Client: My target is a cupin from Hyphomicrobiales: MTASVKVRRLRADASGLSRFDTFEIERAMTIFAPPALPFPVSKPTSASRFVLLQLPAGWIGERHPSPARQILFCLAGCVRVTPGAGKPVTVGVGDTWLMEDTTGSGHKTEVISHVPFEAAVVQIPDEELR

My starting binder is this nanobody: QVQLVESGGGLVQPGGSLRLSCVASGFSASGYAANWFRQAPGKEREFVAGVGGSSGRLYYADSVKGRFTVSRDDAKNTVYLQMNSLKPEDTGVYYCKRRHPDGIGGLWGQGTQVTVSS

Folding the sequences together gives this model.
């Protein structure tokens, strides 16, 4: 049995314009912490480092490519993310945003909540470079 | 001291060519994505061309496709932008941007001026 997680993914097309698509991360019943009974767990993802960030209410960022391949977990507040092409996407509490637009013109981020936007941003290796 | 240094800009006639270089120093940029941006006076900075990190995939803004070629030489810690069939609209300061080696934020060069004028 799986309980998939929907992820918003942002990556550049051949012209350098970032676009959102969606994919799902599967979770499978796993003996993760014996003697605890199994529960749904996704396959492990390697990570290098993470930061916790806060953007004040009303914050508007300039358009930029993502500095690295990274995944954002929203902890509080809400942003509107404008890609290079296509409709803006809202990222709020419980949403997961994978940033892969490390080349190209990037995206613009605006805090649209009345409270600050807070998130964990976890950097993940480019395809586990060996 | 980590930095990016662009070079190769200059004054050239329409239809001419220039080759820009961006040298990373103080760190190895092997496997990092690289982007070229440009900014004309009174205009916003715009994406020109880029190369993906491990993928090596090439990206070109529509305005330069077929005229510009981006390439990377990891052994020399350098990214190039070959600009052919230059037009007056290509005039501006060209900036290199790469991943910062500490993994937080981006790293910009100081820029190199390209002027296409008869």
């Amino acid at each position: 049995m799986t309980a998939s997680v929907k992820v918003r993914r942002l990556r550049a097309d051949a012209s350098g314009l970032s676009r959102f698509d969606t994919f799902e991360i599967e979770r499978a019943m796993t003996i993760f912490a014996p003697p605890a009974l199994p529960f749904p767990v996704s396959k492990p993802t390697s990570a290098s480092r993470f930061v916790l960030l806060q953007l004040p209410a009303g914050w508007i960022g300039e358009r930029h490519p993502s500095p690295a391949r990274q995944i954002l977990f929203c902890l509080a507040g809400c942003v509107r993310v404008t890609p290079g092409a296509g409709k803006p996407v809202t990222v709020g509490v419980g949403d997961t945003w994978l940033m892969e637009d490390t080349t190209g013109s990037g995206h613009k981020t605006e805090v649209i909540s009345h409270v600050p936007f807070e998130a964990a941003v976890v950097q993940i290796p480019d395809e586990e470079l060996r | 001291q980590v930095q990016l240094v662009e070079s190769g800009g200059g004054l050239v006639q329409p239809g001419g060519s220039l080759r820009l270089s961006c040298v990373a120093s103080g760190f190895s940029a092997s496997g990092y994505a690289a982007n070229w941006f440009r900014q004309a006076p009174g205009k916003e900075r715009e994406f020109v061309a880029g190369v993906g990190g491990s993928s090596g995939r090439l990206y070109y803004a529509d305005s330069v496709k077929g005229r510009f070629t981006v390439s990377r030489d990891d052994a020399k810690n350098t990214v190039y932008l070959q600009m052919n069939s230059l037009k007056p609209e290509d005039t501006g300061v060209y900036y290199c941007k790469r991943r910062h080696p500490d993994g937080i934020g981006g790293l910009w060069g100081q820029g190199t001026q390209v002027t296409v004028s008869s």

How does it sit?

Consultant: Every structure and outcome here is computed, with binding judged from modelled complexes rather than measured. Numbering runs sequentially along each chain, without an antibody scheme.

In CDR1, Ala33 rests against target Thr102, and Asn35 hydrogen-bonds to the backbone of target Thr102 and Gly104. In CDR2, Ser54 meets target Asp126, while Tyr59 covers the target's Ala12 to Ala14, Gly16 and Thr103. In CDR3, Lys97, Arg99, Asp102 and Ile104 contact target Pro65, Ala68, Arg49 and Val51, respectively. The framework adds packing through Phe37 and Phe47 and hydrogen bonds through Tyr60 and Asp62. This design is our reference until a variant improves on it.

Client: Which way does affinity move with Ala33 to Tyr and Lys97 to Ile?

Consultant: Sharply downward, by prediction. The original residues touch target Thr102 and Pro65, but the variant has no reliable placement, so contacts cannot tell us which substitution is responsible.

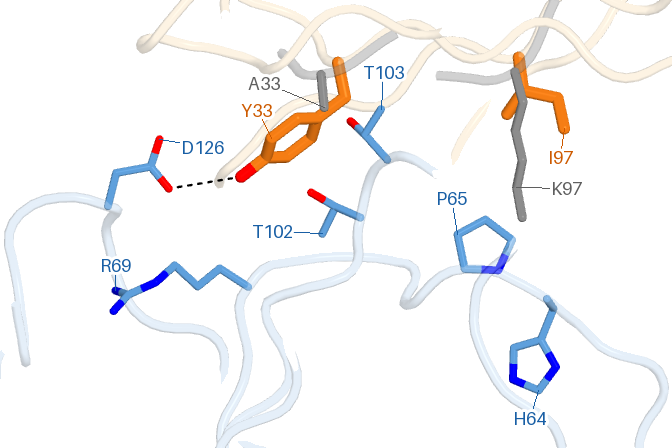
Ala33 to Tyr and Lys97 to Ile near target Pro65 and Thr102, with old side chains gray, new ones orange and target residues blue. The close-ups each come from a single predicted structure, whose polar contacts are dashed; a bond that most other predictions lack is treated as absent in the text.

Client: Does Ala33 to His with Ile104 to Phe weaken binding?

Consultant: Yes, predicted binding is far weaker. Both substitutions add rings, where the reference meets target Thr102 and Val51. Without a dependable pose, their effects cannot be separated.

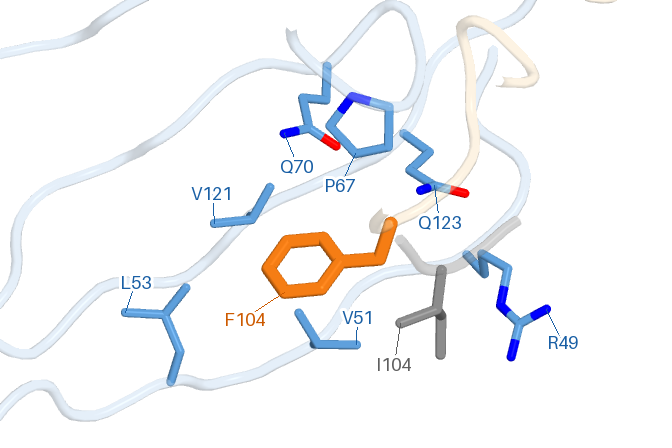
Ile104 to Phe, overlaid on the reference pose near target Arg49, Val51 and Val121.

Client: Would Ala33 to His with Gly103 to Leu make a better binder?

Consultant: Probably not; it is predicted to be much worse. In the reference, Ala33 contacts target Thr102 and Gly103 only grazes target Arg49 and Gln123. The variant docks too uncertainly to reveal a cause.

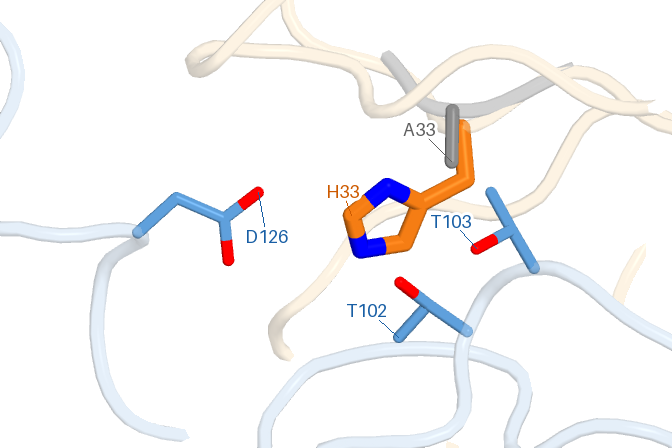
Ala33 to His, overlaid near target Thr102 and Thr103.

Client: How does affinity shift with Gly53 to Pro and Ser54 to Asn?

Consultant: It is expected to drop steeply. Both original residues lie by target Asp126, and no convincing pose emerges for their replacements. Proline might restrict a CDR2 backbone that needs glycine's freedom, though that substitution is not isolated.

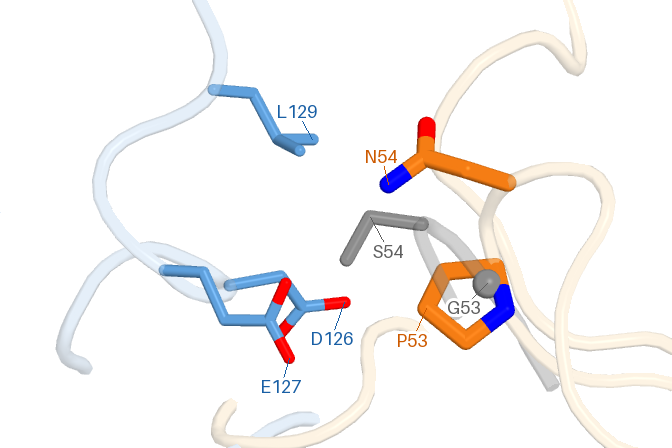
Gly53 to Pro and Ser54 to Asn, overlaid near target Asp126 and Glu127.

Client: Is binding weaker with Gly52 to Arg and Asp102 to Leu?

Consultant: Yes, far weaker in the model, with no trustworthy pose. Gly52 originally skims target Thr103, and the backbone of Asp102 hydrogen-bonds to target Arg49. Leucine could in principle keep a backbone bond, so crowding by arginine is one possible explanation.

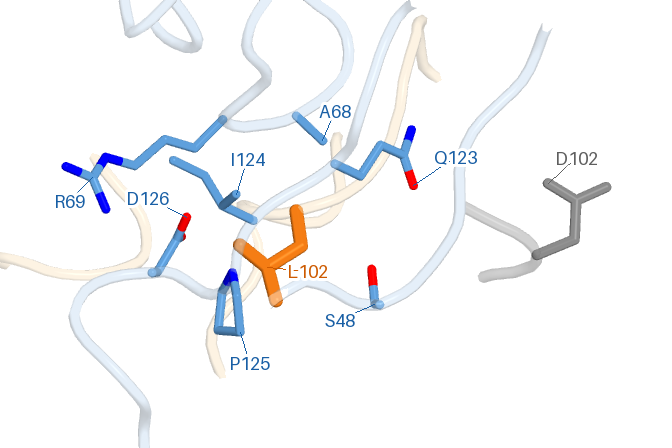
Asp102 to Leu, overlaid near target Ala68, Arg69 and Gln123.

Client: Would Ser55 to Asp with Ile104 to Phe improve the binder?

Consultant: Probably, yes; predicted binding improves, and both substitutions enter the reference. Where Ile104 meets only target Val51, Phe104 spreads across target Arg49, Phe50, Val51, Val121 and Gln123. Asp55 just brushes target Asp126, whereas serine has no steady contact. The ring's broader coverage of a partly hydrophobic surface is a plausible explanation, but credit belongs to the pair.

Elsewhere, binder Arg99 now lies against target Pro67 and close to the like charge of target Arg49, while binder Tyr59 loses target Gly16.

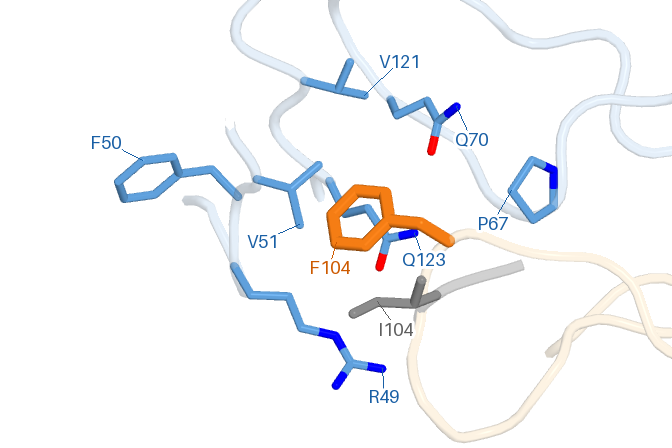
Ile104 to Phe among target Arg49, Phe50, Val51, Val121 and Gln123.

Client: Where do Gly50 to Asp and Gly52 to Ile send affinity?

Consultant: A long way down, by prediction. Both glycines lightly touch target Thr103, and the variant cannot be placed reliably. Both pairs that enlarge position 52 fare badly, which suggests limited room there.

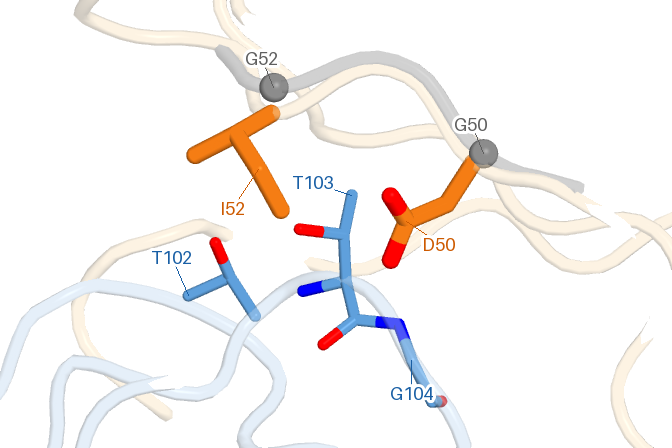
Gly50 to Asp and Gly52 to Ile, overlaid near target Thr102, Thr103 and Gly104.

Client: Do Arg99 to Phe and Phe104 to Met weaken binding?

Consultant: Yes, modelled binding is weaker. Phe99 trades target Pro67 for Ala68 and removes the like-charge pairing, and binder Tyr32 gains a hydrogen bond to target Gln123. However, Met104 keeps only target Val51, and the lost aromatic coverage may outweigh those gains.

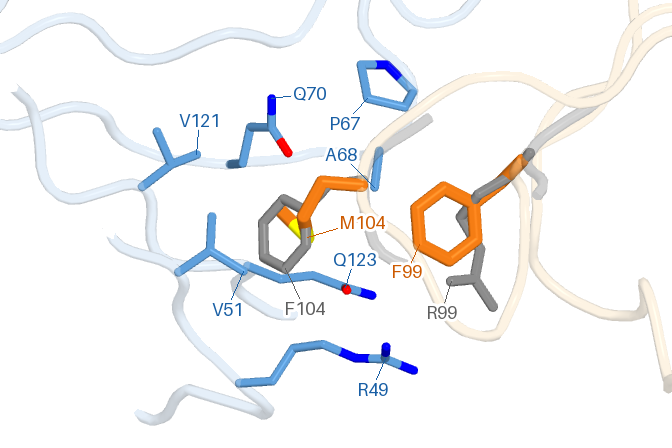
Arg99 to Phe and Phe104 to Met near target Val51, Pro67 and Ala68.

Client: Would Asn35 to Tyr with Tyr59 to Lys help?

Consultant: Probably not; the prediction is far worse and the pose unresolved. The pair removes both the amide that bonds to the target backbone and the ring covering target Ala12 to Ala14. Either loss could matter.

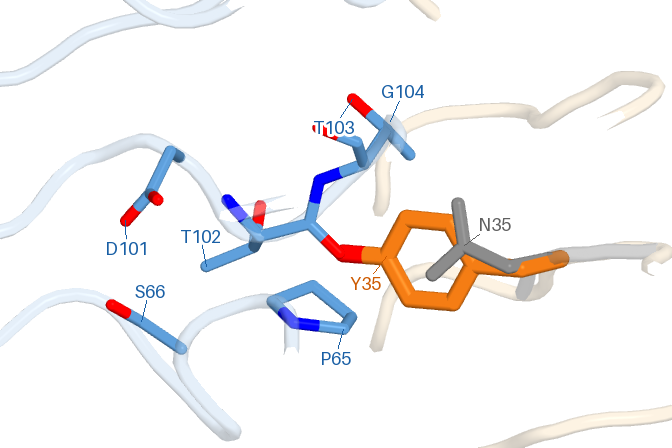
Asn35 to Tyr, overlaid near target Thr102, Thr103 and Gly104.

Client: What happens to affinity with Asn35 to Gly and Lys97 to Asp?

Consultant: It is predicted to fall. Gly35 loses the hydrogen bonds to target Thr102 and Gly104, while Asp97, like the reference's lysine, only grazes target Pro65. New contacts, including a backbone hydrogen bond from binder Ala34 to target Thr103, apparently do not compensate.

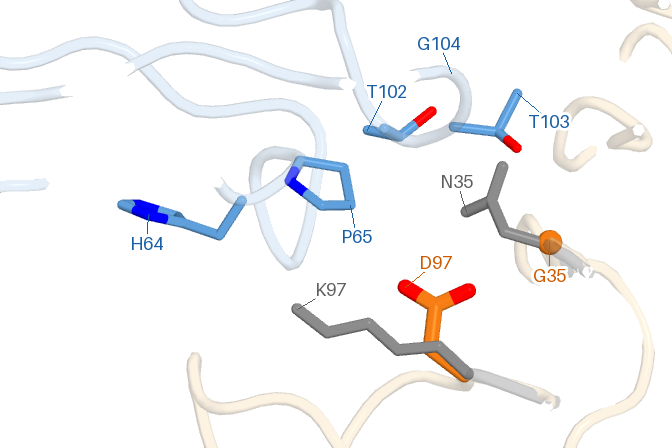
Asn35 to Gly and Lys97 to Asp near target Pro65, Thr102 and Gly104.

Client: Does Ser54 to Asn with Arg99 to Ser give a weaker binder?

Consultant: Yes, by prediction. Asn54 keeps a hydrogen bond and packing with target Asp126, but loses the bond from its own backbone. Ser99 swaps packing against target Pro67 for a hydrogen bond to that residue's backbone. Again, removing the positive charge near target Arg49 seems insufficient.

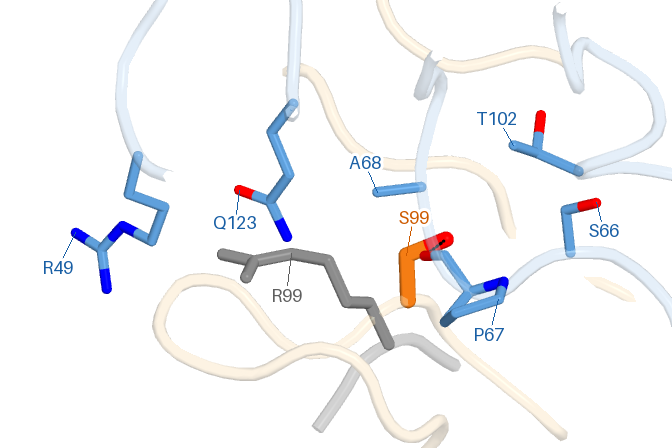
Arg99 to Ser near target Arg49, Pro67 and Ala68.

Client: Would Gly103 to Leu with Phe104 to Trp be an improvement?

Consultant: Probably, yes; computed binding is stronger, and both join the reference. Trp104 keeps phenylalanine's packing and adds a hydrogen bond to target Gln70. Its indole offers a broad face plus an NH donor, which may suit this mixed hydrophobic and polar patch. Leu103 merely brushes target Arg49, and binder Arg99 no longer lies close to target Arg49 or against Pro67. Neither substitution is isolated.

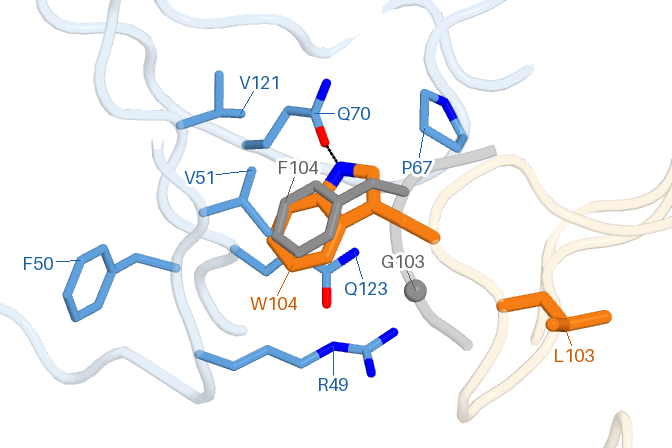
Gly103 to Leu and Phe104 to Trp near target Arg49, Val51 and Gln70.

Client: In which direction do Tyr59 to Glu and Gly106 to Thr move affinity?

Consultant: Steeply downward in the model, with no settled pose. In the reference, Tyr59 lies across the target's Ala12 to Ala14, Gly16 and Thr103, while Gly106 skims target Pro67. Both pairs that put a charge at 59 do poorly, consistent with a need for the ring.

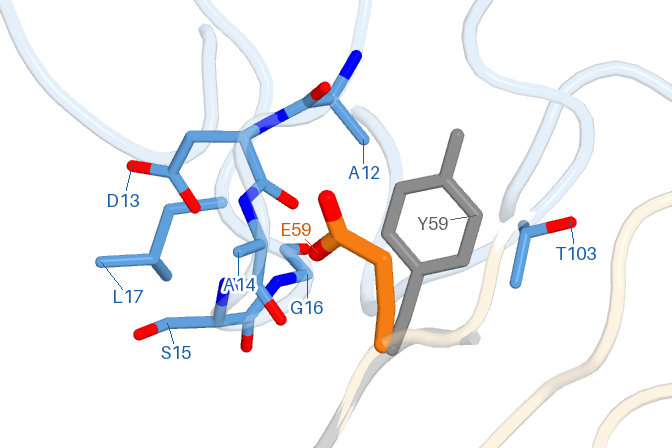
Tyr59 to Glu, overlaid near target Ala12, Asp13 and Ala14.

Client: Is binding weakened by Pro101 to Gln and Trp104 to Tyr?

Consultant: Yes, it is expected to be weaker. Gln101 preserves proline's backbone hydrogen bond to target Arg49. Tyr104 keeps target Val51 and the Gln70 bond and picks up Pro67, but loses Arg49, Phe50, Val121 and Gln123. Binder Arg99 gains a hydrogen bond to target Gln123, yet polar contacts seem not to replace broad packing.

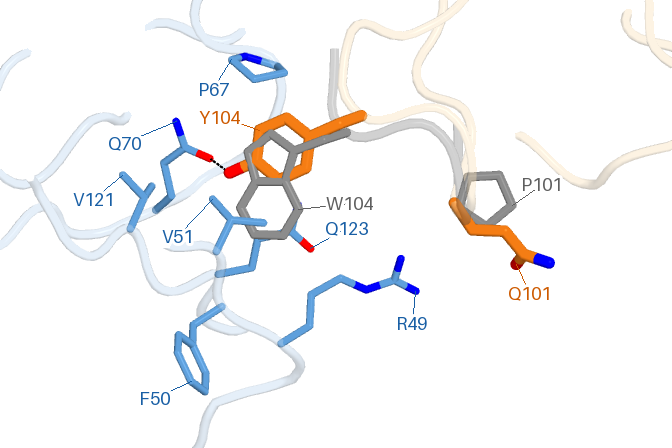
Pro101 to Gln and Trp104 to Tyr near target Arg49, Val51 and Gln70.

Client: Would Trp104 to Asp alone make the binder better?

Consultant: Probably not; predicted binding is far worse. Aspartate forms a salt bridge with target Arg49 but gives up all of tryptophan's packing and the bond to target Gln70. Covering this patch appears to matter more than matching its charge.

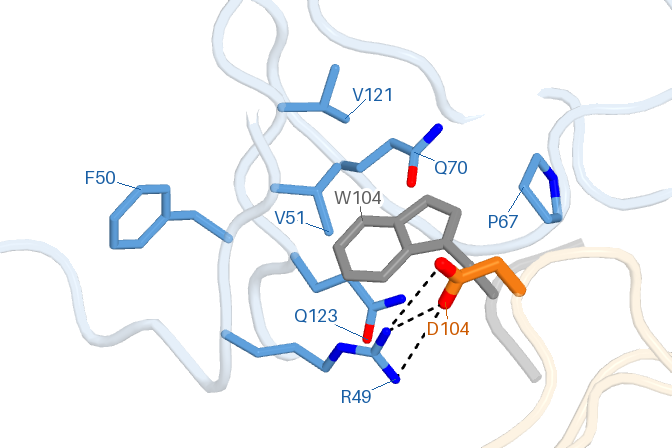
Trp104 to Asp near target Arg49, Val51 and Val121.

Client: Which way does Ala33 to His alone shift affinity?

Consultant: Upward, by prediction, so it enters the reference. His33 keeps the contact with target Thr102 and hydrogen-bonds to the backbone of target Pro67, which alanine's methyl cannot do. Binder Trp104 also gains packing against that proline. The same substitution appears in two much worse variants of the starting design, so its value probably depends on the surrounding sequence.

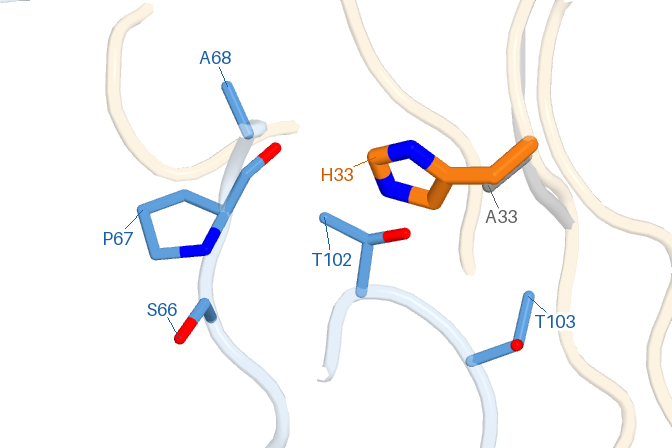
Ala33 to His near target Pro67 and Thr102.

Client: Which design is best overall?

Consultant: The one carrying His33, Asp55, Leu103 and Trp104: QVQLVESGGGLVQPGGSLRLSCVASGFSASGYHANWFRQAPGKEREFVAGVGGSDGRLYYADSVKGRFTVSRDDAKNTVYLQMNSLKPEDTGVYYCKRRHPDLWGGLWGQGTQVTVSS

It is predicted to bind far better than the start, with a confidently modelled interface.

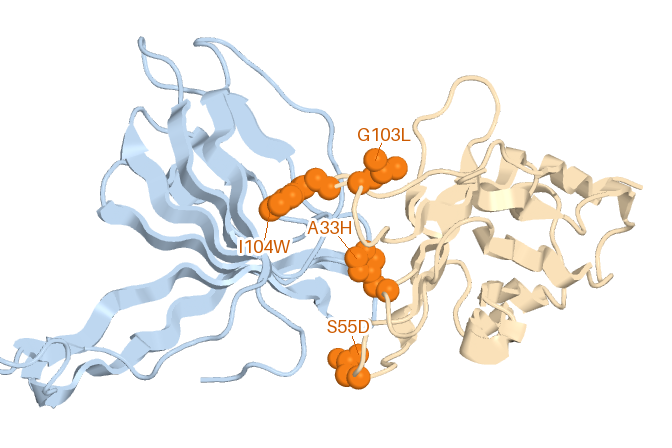
The whole final complex, with the target pale blue, the binder pale orange and side chains that differ from the start as orange spheres.

Client: What does this target want from a binder?

Consultant: The predictions favor a large aromatic at binder position 104, best of all tryptophan, covering the target strands around Val51 and Val121 while bonding to Gln70. In that setting, they favor histidine at 33 and asparagine at 35, whose polar side chains reach the backbone of target loops.

They also support keeping Tyr59 over target Ala12 to Ala14. The framework contacts persist, though no variant probes them: Phe37 on target Pro65, Phe47 on target Gly16, Gly104 and Ser105, and Tyr60 and Asp62 bonding to target Ala14 and Ser15.

The clearest thing to avoid is a small, charged residue at 104, even one that makes a salt bridge. Less certainly, because the substitutions come in pairs, the predictions disfavor methionine or tyrosine at 104, charge at 59, replacing Asn35 or Arg99, and bulk or rigidity at the binder's glycines 50, 52 and 53.